Student: This site mixes exposed strand backbone, hydrophobic side chains and charged groups. How can a small protein satisfy the polar atoms while covering the greasy ones? The target is the Next to BRCA1 central domain-containing protein from a Gemmatimonadota bacterium, possibly just one domain of it.

Target: MRPNRIALFAIPLLSLVAIQPPASAQIGQGQQEIQITRTAATVAQPQEEVWDVMPYTHATLQLKVTELSLTGGASIHFYLQTSNTLSDQDWVPMDTLTVPAAATMPQFDIVELSLDSPNPLGHYLRWQAEFSHSSSTQYAVFWVDLVGRR

Starting 65-residue minibinder: MIYYKLILTNKEGNEIIARAYSLDAFDDSHDKYYIAYSVDENGKERYIIVPKEDIVKREIVEVEE

The predicted pose of the binder on its target:
């Protein structure tokens, strides 16, 4: 008596893999208005909120600026950055979105990011904002929405 | 109804105000930023990020309506 046919029956991965969710076109709903105030340098998306884009080969970023209060002649620069790690020194800029003080509100921009970018997509994306001029009375209010695609 | 106001006063004396129904919405644990998930009286939500280096006073006030 030699029952050795059990190994094929015990393929639990096959039964567990039968139902996988369909690929989603929309990850990381950016539904909140973000308000930043002026600093001497930059404001970056908090580390616990950066986007994990590892499953994607393309990402679409939409920026909508709804309020802006800048010193005359100034701009705000939004840097889209990528990194393979969460370490602050590893972030590399992929693109820049610039909104000048003279712009009428609202302002919109859309940026498509892909493997054809000057820097390849890393594991993570984040926004970073930089006011071109210093003043403690400056601020920006904006939305950022990111859609990852394969 | 009870809500909370976070009041951040900058070096110029201007106030940045966040409003929430829970103290958990006011996060001061980040090394660089005060962060607040704010909800105004109309239900409009705003994620507020304020550099700590700009702020000279932080206070939280409980308000009963």
């Amino acid at each position: 008596m030699r029952p050795n046919r059990i190994a094929l029956f015990a393929i639990p991965l096959l039964s567990l893999v039968a139902i996988q969710p369909p690929a989603s076109a929309q990850i990381g709903q950016g539904q909140q208005e973000i308000q930043i105030t002026r600093t001497a340098a930059t404001v970056a998306q908090p580390q616990e909120e950066v986007w994990d884009v590892m499953p994607y080969t393309h990402a679409t970023l939409q920026l909508k600026v709804t309020e802006l209060s800048l010193t005359g002649g100034a701009s705000i620069h939004f840097y889209l950055q990528t990194s393979n790690t969460l370490s602050d020194q590893d972030w590399v800029p992929m693109d820049t979105l610039t909104v000048p003080a003279a712009a009428t509100m609202p302002q919109f921009d859309i940026v498509e990011l892909s493997l054809d970018s000057p820097n390849p997509l890393g594991h993570y994306l984040r926004w970073q904002a930089e006011f071109s001029h210093s003043s403690s009375t400056q601020y920006a209010v904006f939305w950022v929405d990111l859609v990852g695609r394969r | 109804m009870i809500y909370y106001k976070l009041i951040l006063t900058n070096k110029e004396g201007n106030e940045i105000i966040a409003r929430a129904y829970s103290l958990d919405a006011f996060d001061d644990s980040h090394d660089k930023y005060y962060i607040a998930y704010s909800v105004d009286e109309n239900g409009k939500e705003r994620y507020i990020i304020v550099p700590k280096e700009d702020i000279v006073k932080r206070e939280i006030v409980e308000v009963e309506e």

Tutor: We can examine that through replacements in the binder, comparing each candidate with the parent, the best design so far. Every structure and binding effect here is computed, and however believable, none is measured.

Student: Is K32→T + Y33→V + Y47→R + V61→I worth making? Binder K32 forms a salt bridge with target D88, and Y33 contacts target V43 and the A44 backbone. Y47 pairs with the target's strand and lies against its Q32, I34 and E49, while V61 has no steady partner.

Tutor: Probably not; binding is predicted to fall. The pose shifts, and T32, V33 and I61 make no steady contact. R47 keeps the backbone pairing and forms a salt bridge with target E49, but leaves Q32 and I34. The new charge pair apparently cannot offset the combined losses.

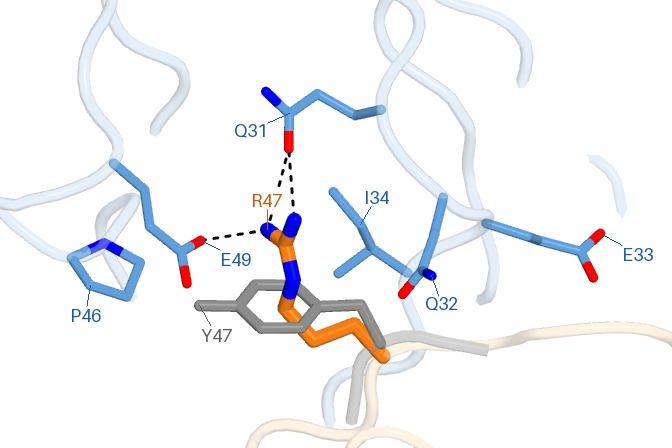
Y47→R near target Q32, I34 and E49, with the old side chain gray, the new one orange and target residues blue. These views use one predicted model apiece and draw its polar contacts as dashes; the discussion ignores those that don't recur across predictions.

Student: Should I48→M + V50→K + P51→V + E53→L keep, gain or lose binding? These residues, in and just after the binder's fourth strand, only graze target Q35, T37, V43 and A40.

Tutor: It is likely to lose a great deal, and no reliable complex emerges. Such light contacts do not explain that, though the replacements may disturb the strand's shape.

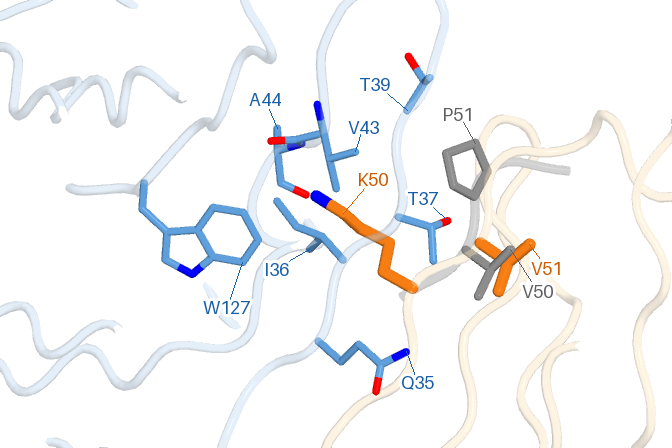
V50→K + P51→V, overlaid on the parent's pose, near target T37, T39 and V43.

Student: True or false: R46→S weakens binding. This fourth-strand arginine forms salt bridges with target E33 and E67, hydrogen-bonds to Q35 and rests against V141.

Tutor: True, it is predicted to become much weaker, with no dependable pose. Serine presumably lacks both the reach and the charge to engage those glutamates.

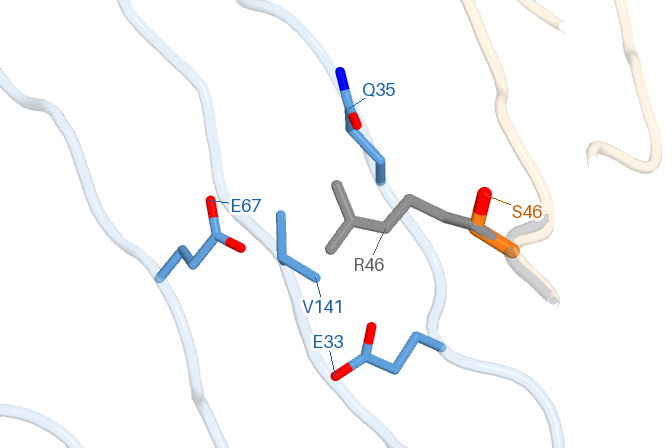
R46→S, overlaid on the parent's pose, near target E33, Q35, E67 and V141.

Student: If H30→D + Y47→H were the only difference from the parent, would binding stay the same? The binder's loop residue H30 brushes target E48, and Y47 hydrogen-bonds to target E49 beside Q32 and I34.

Tutor: No, it is predicted to increase, making this the parent. H47 keeps the backbone pairing, I34 contact and E49 hydrogen bond, while D30 skims target P46 and Q47. The pose shifts, letting binder N10 and N14 hydrogen-bond to target T137. That may explain the gain, but neither replacement can take sole credit.

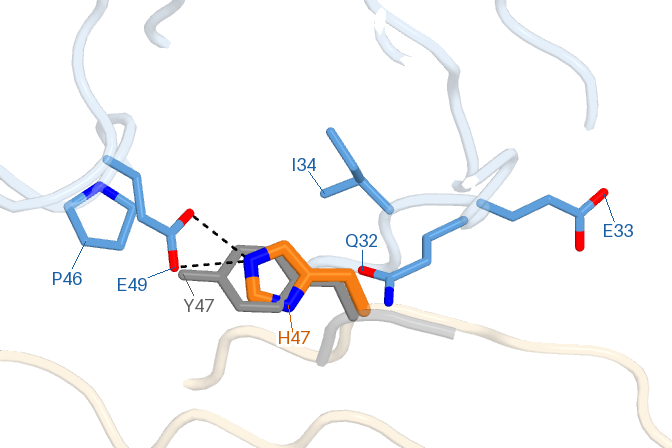
Y47→H near target E33, I34 and E49.

Student: What happens with Y33→F? This tyrosine in the binder's third strand touches target V43 and hydrogen-bonds to the A44 backbone.

Tutor: Binding probably deteriorates sharply, and the model cannot place the binder with confidence. Only the hydroxyl is removed, which suggests that its hydrogen bond anchors the ring.

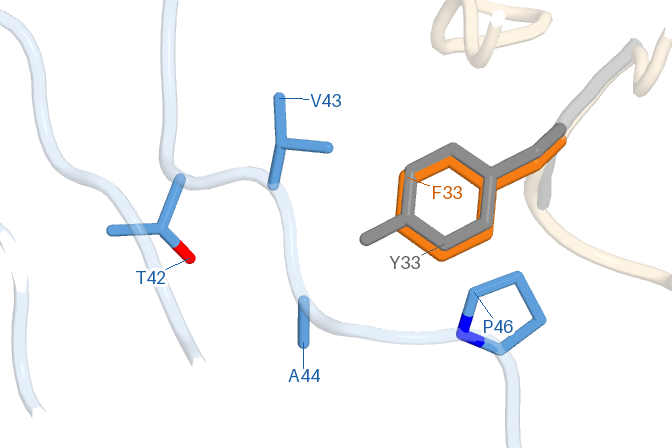
Y33→F near target V43, A44 and P46.

Student: Is D30→G + E45→D + R46→I + I49→Y worthwhile? Binder D30 and E45 make glancing contacts, and R46 holds target E33 and E67. I49 pairs with the backbone of target Q35 and T37 and nestles against P46 and W127.

Tutor: Probably not; a large drop is predicted, without a trustworthy pose. Losing the arginine could suffice, and tyrosine may also crowd the hydrophobic patch.

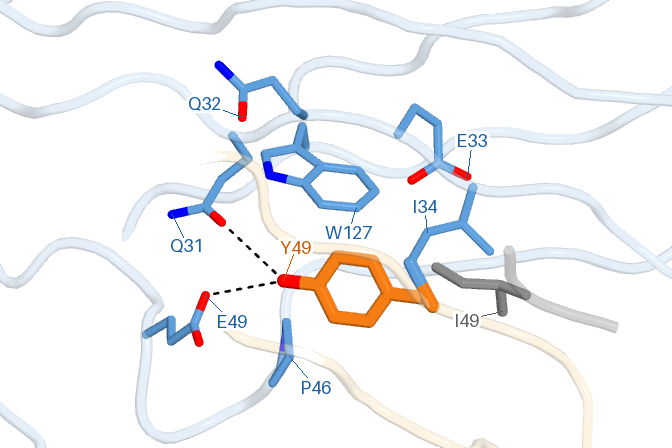
I49→Y near target I34, P46 and W127.

Student: Is E12→L expected to keep, gain or lose binding? The binder's loop glutamate touches target S136 and hydrogen-bonds to the T137 backbone.

Tutor: It is likely to gain, and L12 is carried forward. Leucine gives up the hydrogen bond but lies against target T39 and S136, while binder Y33 adds contact with target A44. Polar residues have carbon surfaces too, and covering them with leucine may cost less than stripping water from a carboxylate.

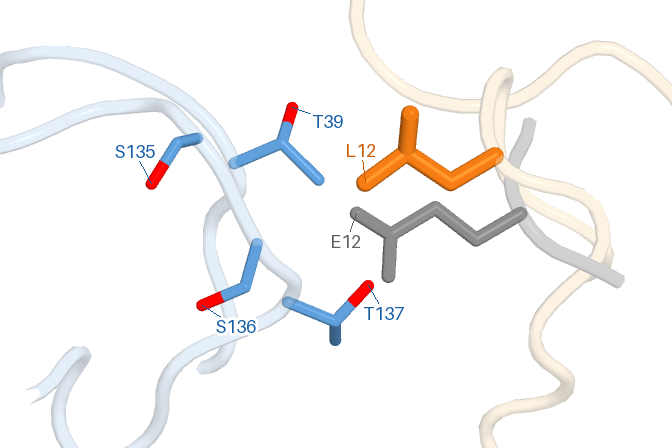
E12→L near target T39, S136 and T137.

Student: True or false: N10→Q + N14→D + K32→R + Y33→Q weakens binding. Both binder asparagines hydrogen-bond to target T137, K32 pairs with target D88, and Y33 covers target V43, A44 and P46.

Tutor: True, the predicted loss is large, and no convincing complex forms. Removing the tyrosine ring and hydroxyl is a plausible cause, though the other replacements may contribute.

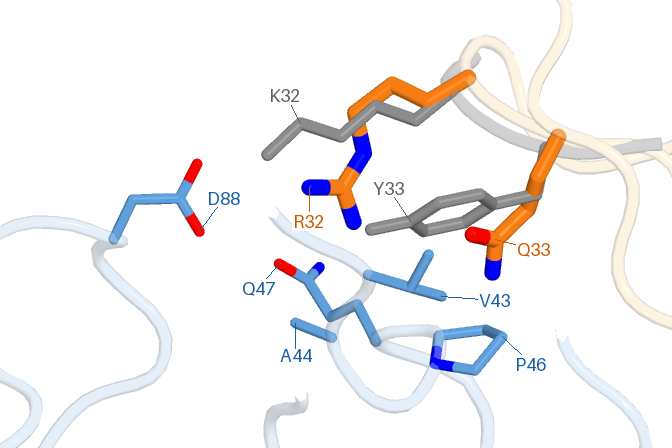
Y33→Q + K32→R, overlaid on the parent's pose, near target V43, A44, P46 and D88.

Student: With only K44→R + P51→L changed, would binding hold steady? In the binder's fourth strand, K44 forms a salt bridge with target E33, and P51 sits against target R38 and V43.

Tutor: No, it is predicted to decrease. R44 reaches both target E33 and E67, but L51 makes only faint contacts, and binder Y33 and H47 lose packing against target A44 and E49, respectively. Proline's compact fit may matter more than the added salt bridge.

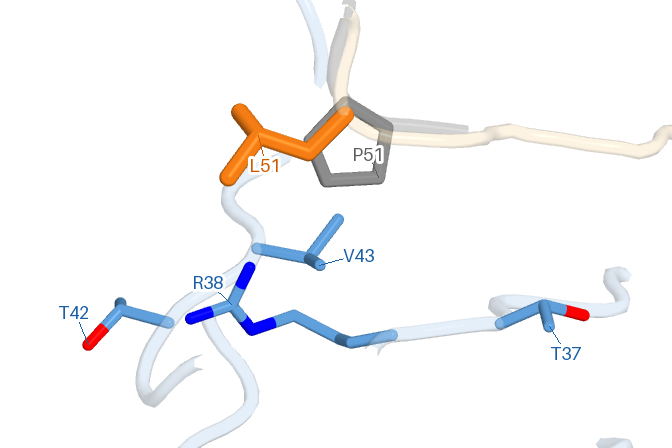
P51→L near target T37, R38 and V43.

Student: What does N10→Q + I35→N do? Binder N10, in the first strand, hydrogen-bonds to target T137, and I35, in the third, leans on target P46.

Tutor: Binding probably deteriorates greatly. Q10 touches target S136 instead, and N35 hardly reaches the proline. Binder L12 and N14 also lose interactions with the target's loops. A longer amide may misalign that region, while asparagine is a poor partner for a nonpolar ring.

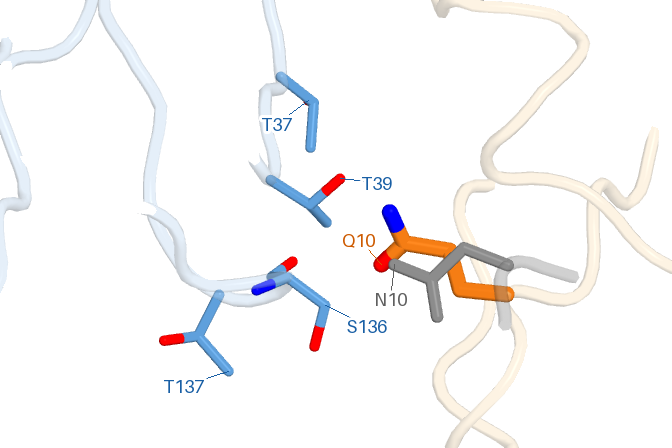
N10→Q near target S136 and T137.

Student: Would E45→Y + D54→S pay off? Binder E45 brushes target Q32 and E33, while loop residue D54 forms a salt bridge with target R38 and hydrogen-bonds to the T39 backbone.

Tutor: Probably not; binding is predicted to fall steeply. Y45 settles against target Q32, and S54 keeps the hydrogen bond but loses the salt bridge. Binder N10 and L12 also let go of the target, so the damage seems to spread beyond the replaced positions.

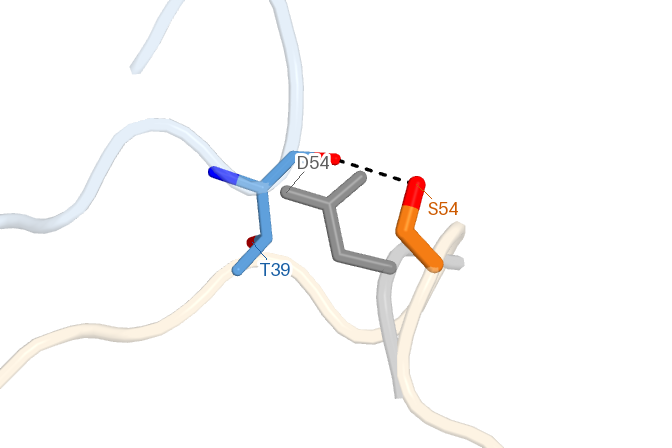
D54→S near target T39, with the parent overlaid on the new pose.

Student: Should I35→Y keep, gain or lose binding? The binder's isoleucine rests on target P46.

Tutor: It is likely to lose heavily. Tyrosine still touches that proline, but binder Y33 loses its hydrogen bond to target A44, N10 its bond to T137, and L12 its contact with T39. The bulky ring may push the binder out of alignment.

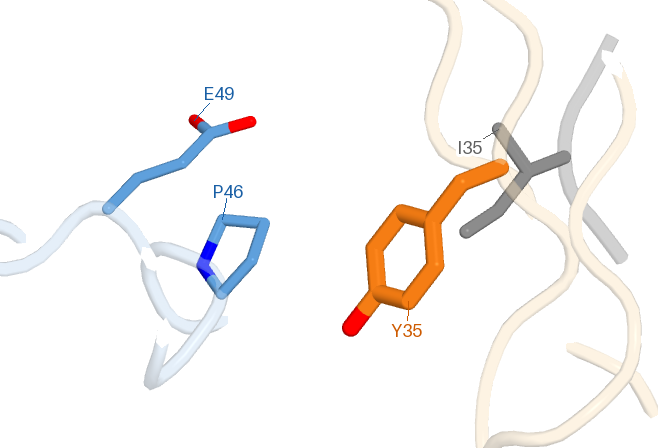
I35→Y near target P46 and E49.

Student: True or false: R46→H + V50→S weakens binding. Binder R46 bridges target E33 and E67, while V50 only skims target T37.

Tutor: True, it is expected to be far weaker. The pose shifts, H46 merely grazes target Q31, and S50 has no steady partner. Histidine, shorter and mostly neutral, probably cannot hold the acidic pair.

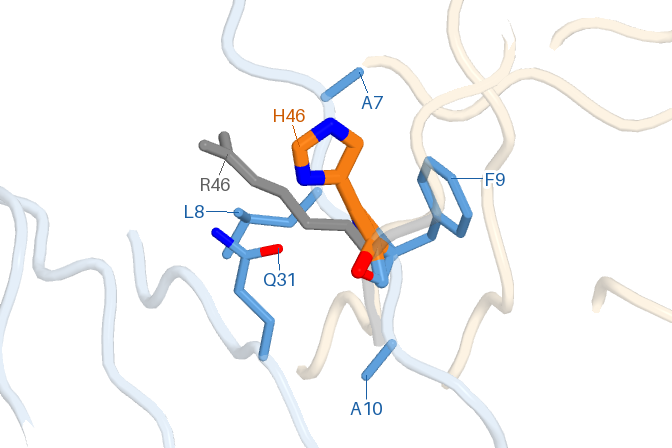
R46→H near target Q31 and A7 to A10, with the parent overlaid on the new pose.

Student: If R46→Y were the only difference, would binding remain the same? Besides its salt bridges, the arginine contacts target Q35 and V141.

Tutor: No, a large decrease is predicted. Y46 only brushes target Q32, E33 and Q35, and binder D30 ends up near the like-charged target E48. Bulk and a hydroxyl seem to be no substitute for positive charge.

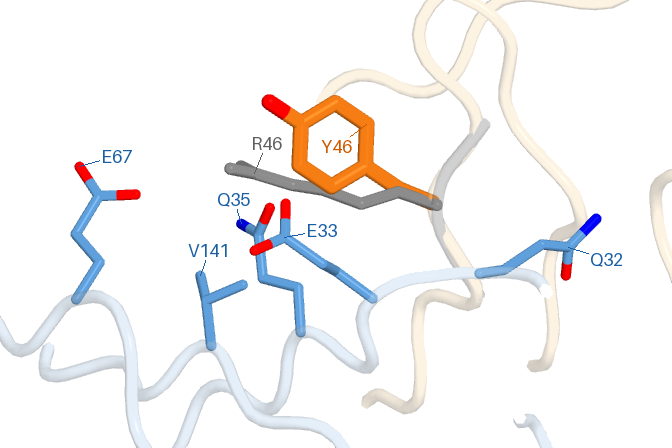
R46→Y near target E33, Q35, E67 and V141.

Student: What happens with R46→K + I48→L + I49→V + E53→M? Binder R46 holds the glutamates, I48 grazes target Q35, I49 contacts target P46 and W127, and E53 forms a salt bridge with target R38.

Tutor: Binding probably deteriorates badly, with no credible pose. Lysine keeps the charge but lacks arginine's broad hydrogen-bonding head, valine offers less surface, and methionine cannot form a salt bridge. Any of these could matter.

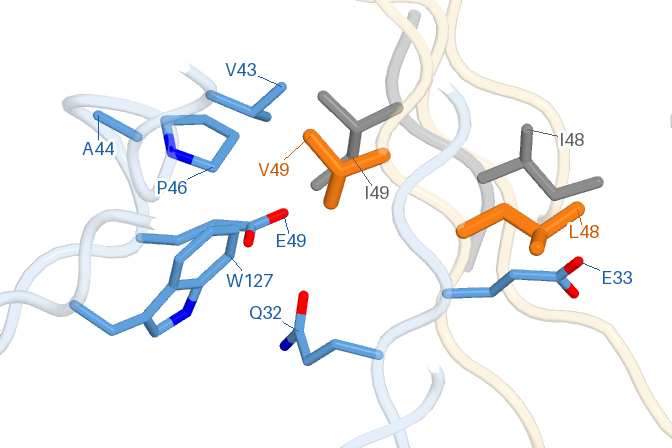
I49→V + I48→L near target V43, P46 and W127.

Student: Is Y33→F + E45→R worth it? Binder Y33 covers target V43, A44 and P46 and hydrogen-bonds to the A44 backbone, while E45 lightly touches target Q32 and E33.

Tutor: Probably not; predicted binding falls a long way. F33 retains only the V43 contact, and R45 forms no salt bridge with target E33. This again points to the missing hydroxyl.

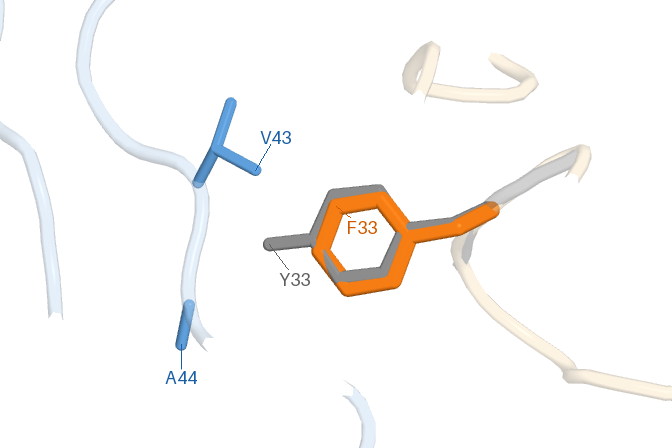
Y33→F near target V43 and A44, with the parent overlaid on the new pose.

Student: Is N14→D + I35→L + H47→Y + I48→V expected to keep, gain or lose binding? Binder N14 hydrogen-bonds to target T137, and I35 touches target P46. H47 pairs with the target's strand and contacts its Q32, I34 and E49, while I48 grazes target Q35.

Tutor: It is likely to gain, and becomes the parent. D14 and Y47 preserve the hydrogen bonds, while L35 and V48 touch only lightly. Binder I49 now also meets target I34 and I36, binder Y37 meets target Q32, and a repulsion between binder D27 and target E48 disappears. Better overall seating may be the reason, with no single replacement isolated.

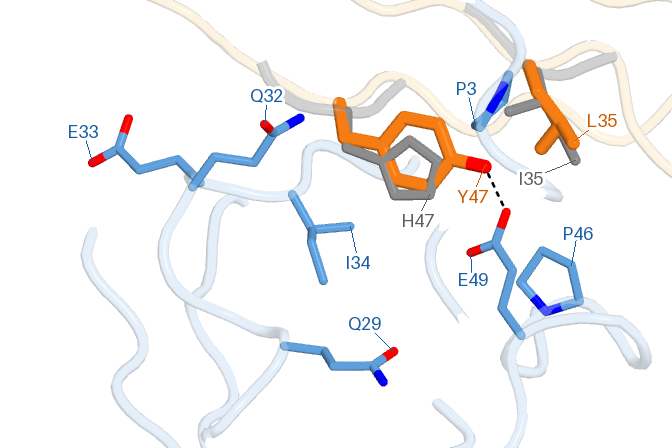
H47→Y + I35→L near target Q32, P46 and E49.

Student: True or false: L12→V + K32→W + Y33→F + E53→R weakens binding. Binder L12 contacts target T39 and S136, and Y33 hydrogen-bonds to target A44. K32 and E53 pair with target D88 and R38, respectively.

Tutor: True, it is predicted to be much weaker, and its placement is unresolved. The tyrosine hydroxyl and both charge pairings are removed together, and R53 may repel target R38.

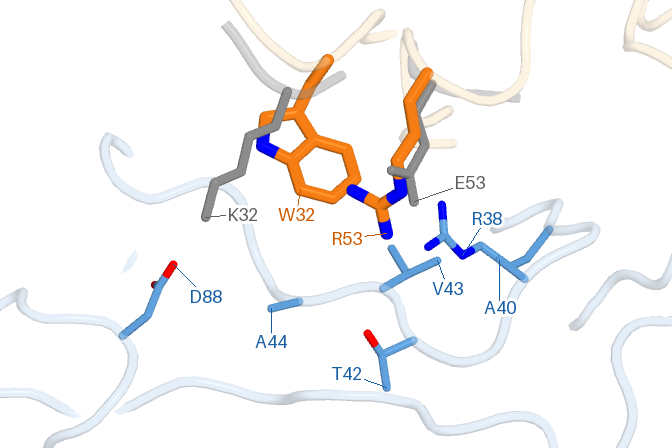
K32→W + E53→R, overlaid on the parent's pose, near target R38 and D88.

Student: Which design comes out best, and what does this target want?

Tutor: The best carries E12→L + N14→D + H30→D + I35→L + I48→V, with tyrosine restored at 47. Its predicted binding is far better than the starting design's, and its interface is modelled with confidence.

Best design: MIYYKLILTNKLGDEIIARAYSLDAFDDSDDKYYLAYSVDENGKERYVIVPKEDIVKREIVEVEE

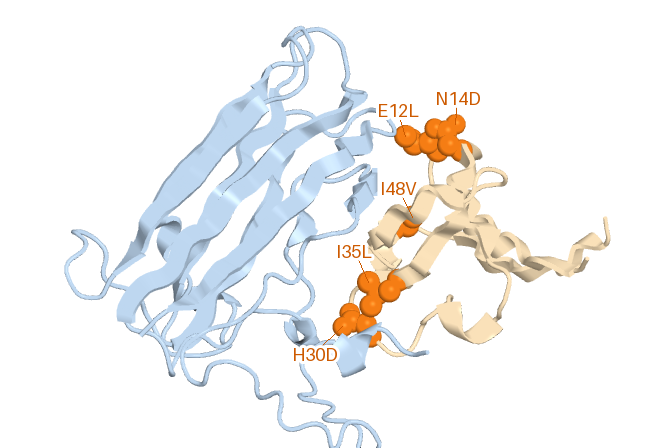
The final complex, with the target pale blue, the binder pale orange and side chains that differ from the start as orange spheres.

Tutor: The predictions favor a binder strand whose positions 47 and 49 pair with the backbone of target E33, Q35 and T37. Tyrosine or histidine suits 47, hydrogen-bonding to target E49, and I49 covers target I34, I36, P46 and W127. The clearest preferences are arginine at binder 46, for target E33 and E67, and tyrosine at 33, for target V43, P46 and the A44 backbone.

Around that core, they favor leucine at binder 12 against target T39 and S136, and isoleucine or leucine at 35. Evidence is less direct for keeping P51, short hydrogen-bonding side chains at 10 and 14 for target T137, K32 for target D88, and acids at 53 and 54 for target R38. They argue against replacing binder R46, removing the Y33 hydroxyl, putting tyrosine at 35, or adding a salt bridge at the expense of existing packing.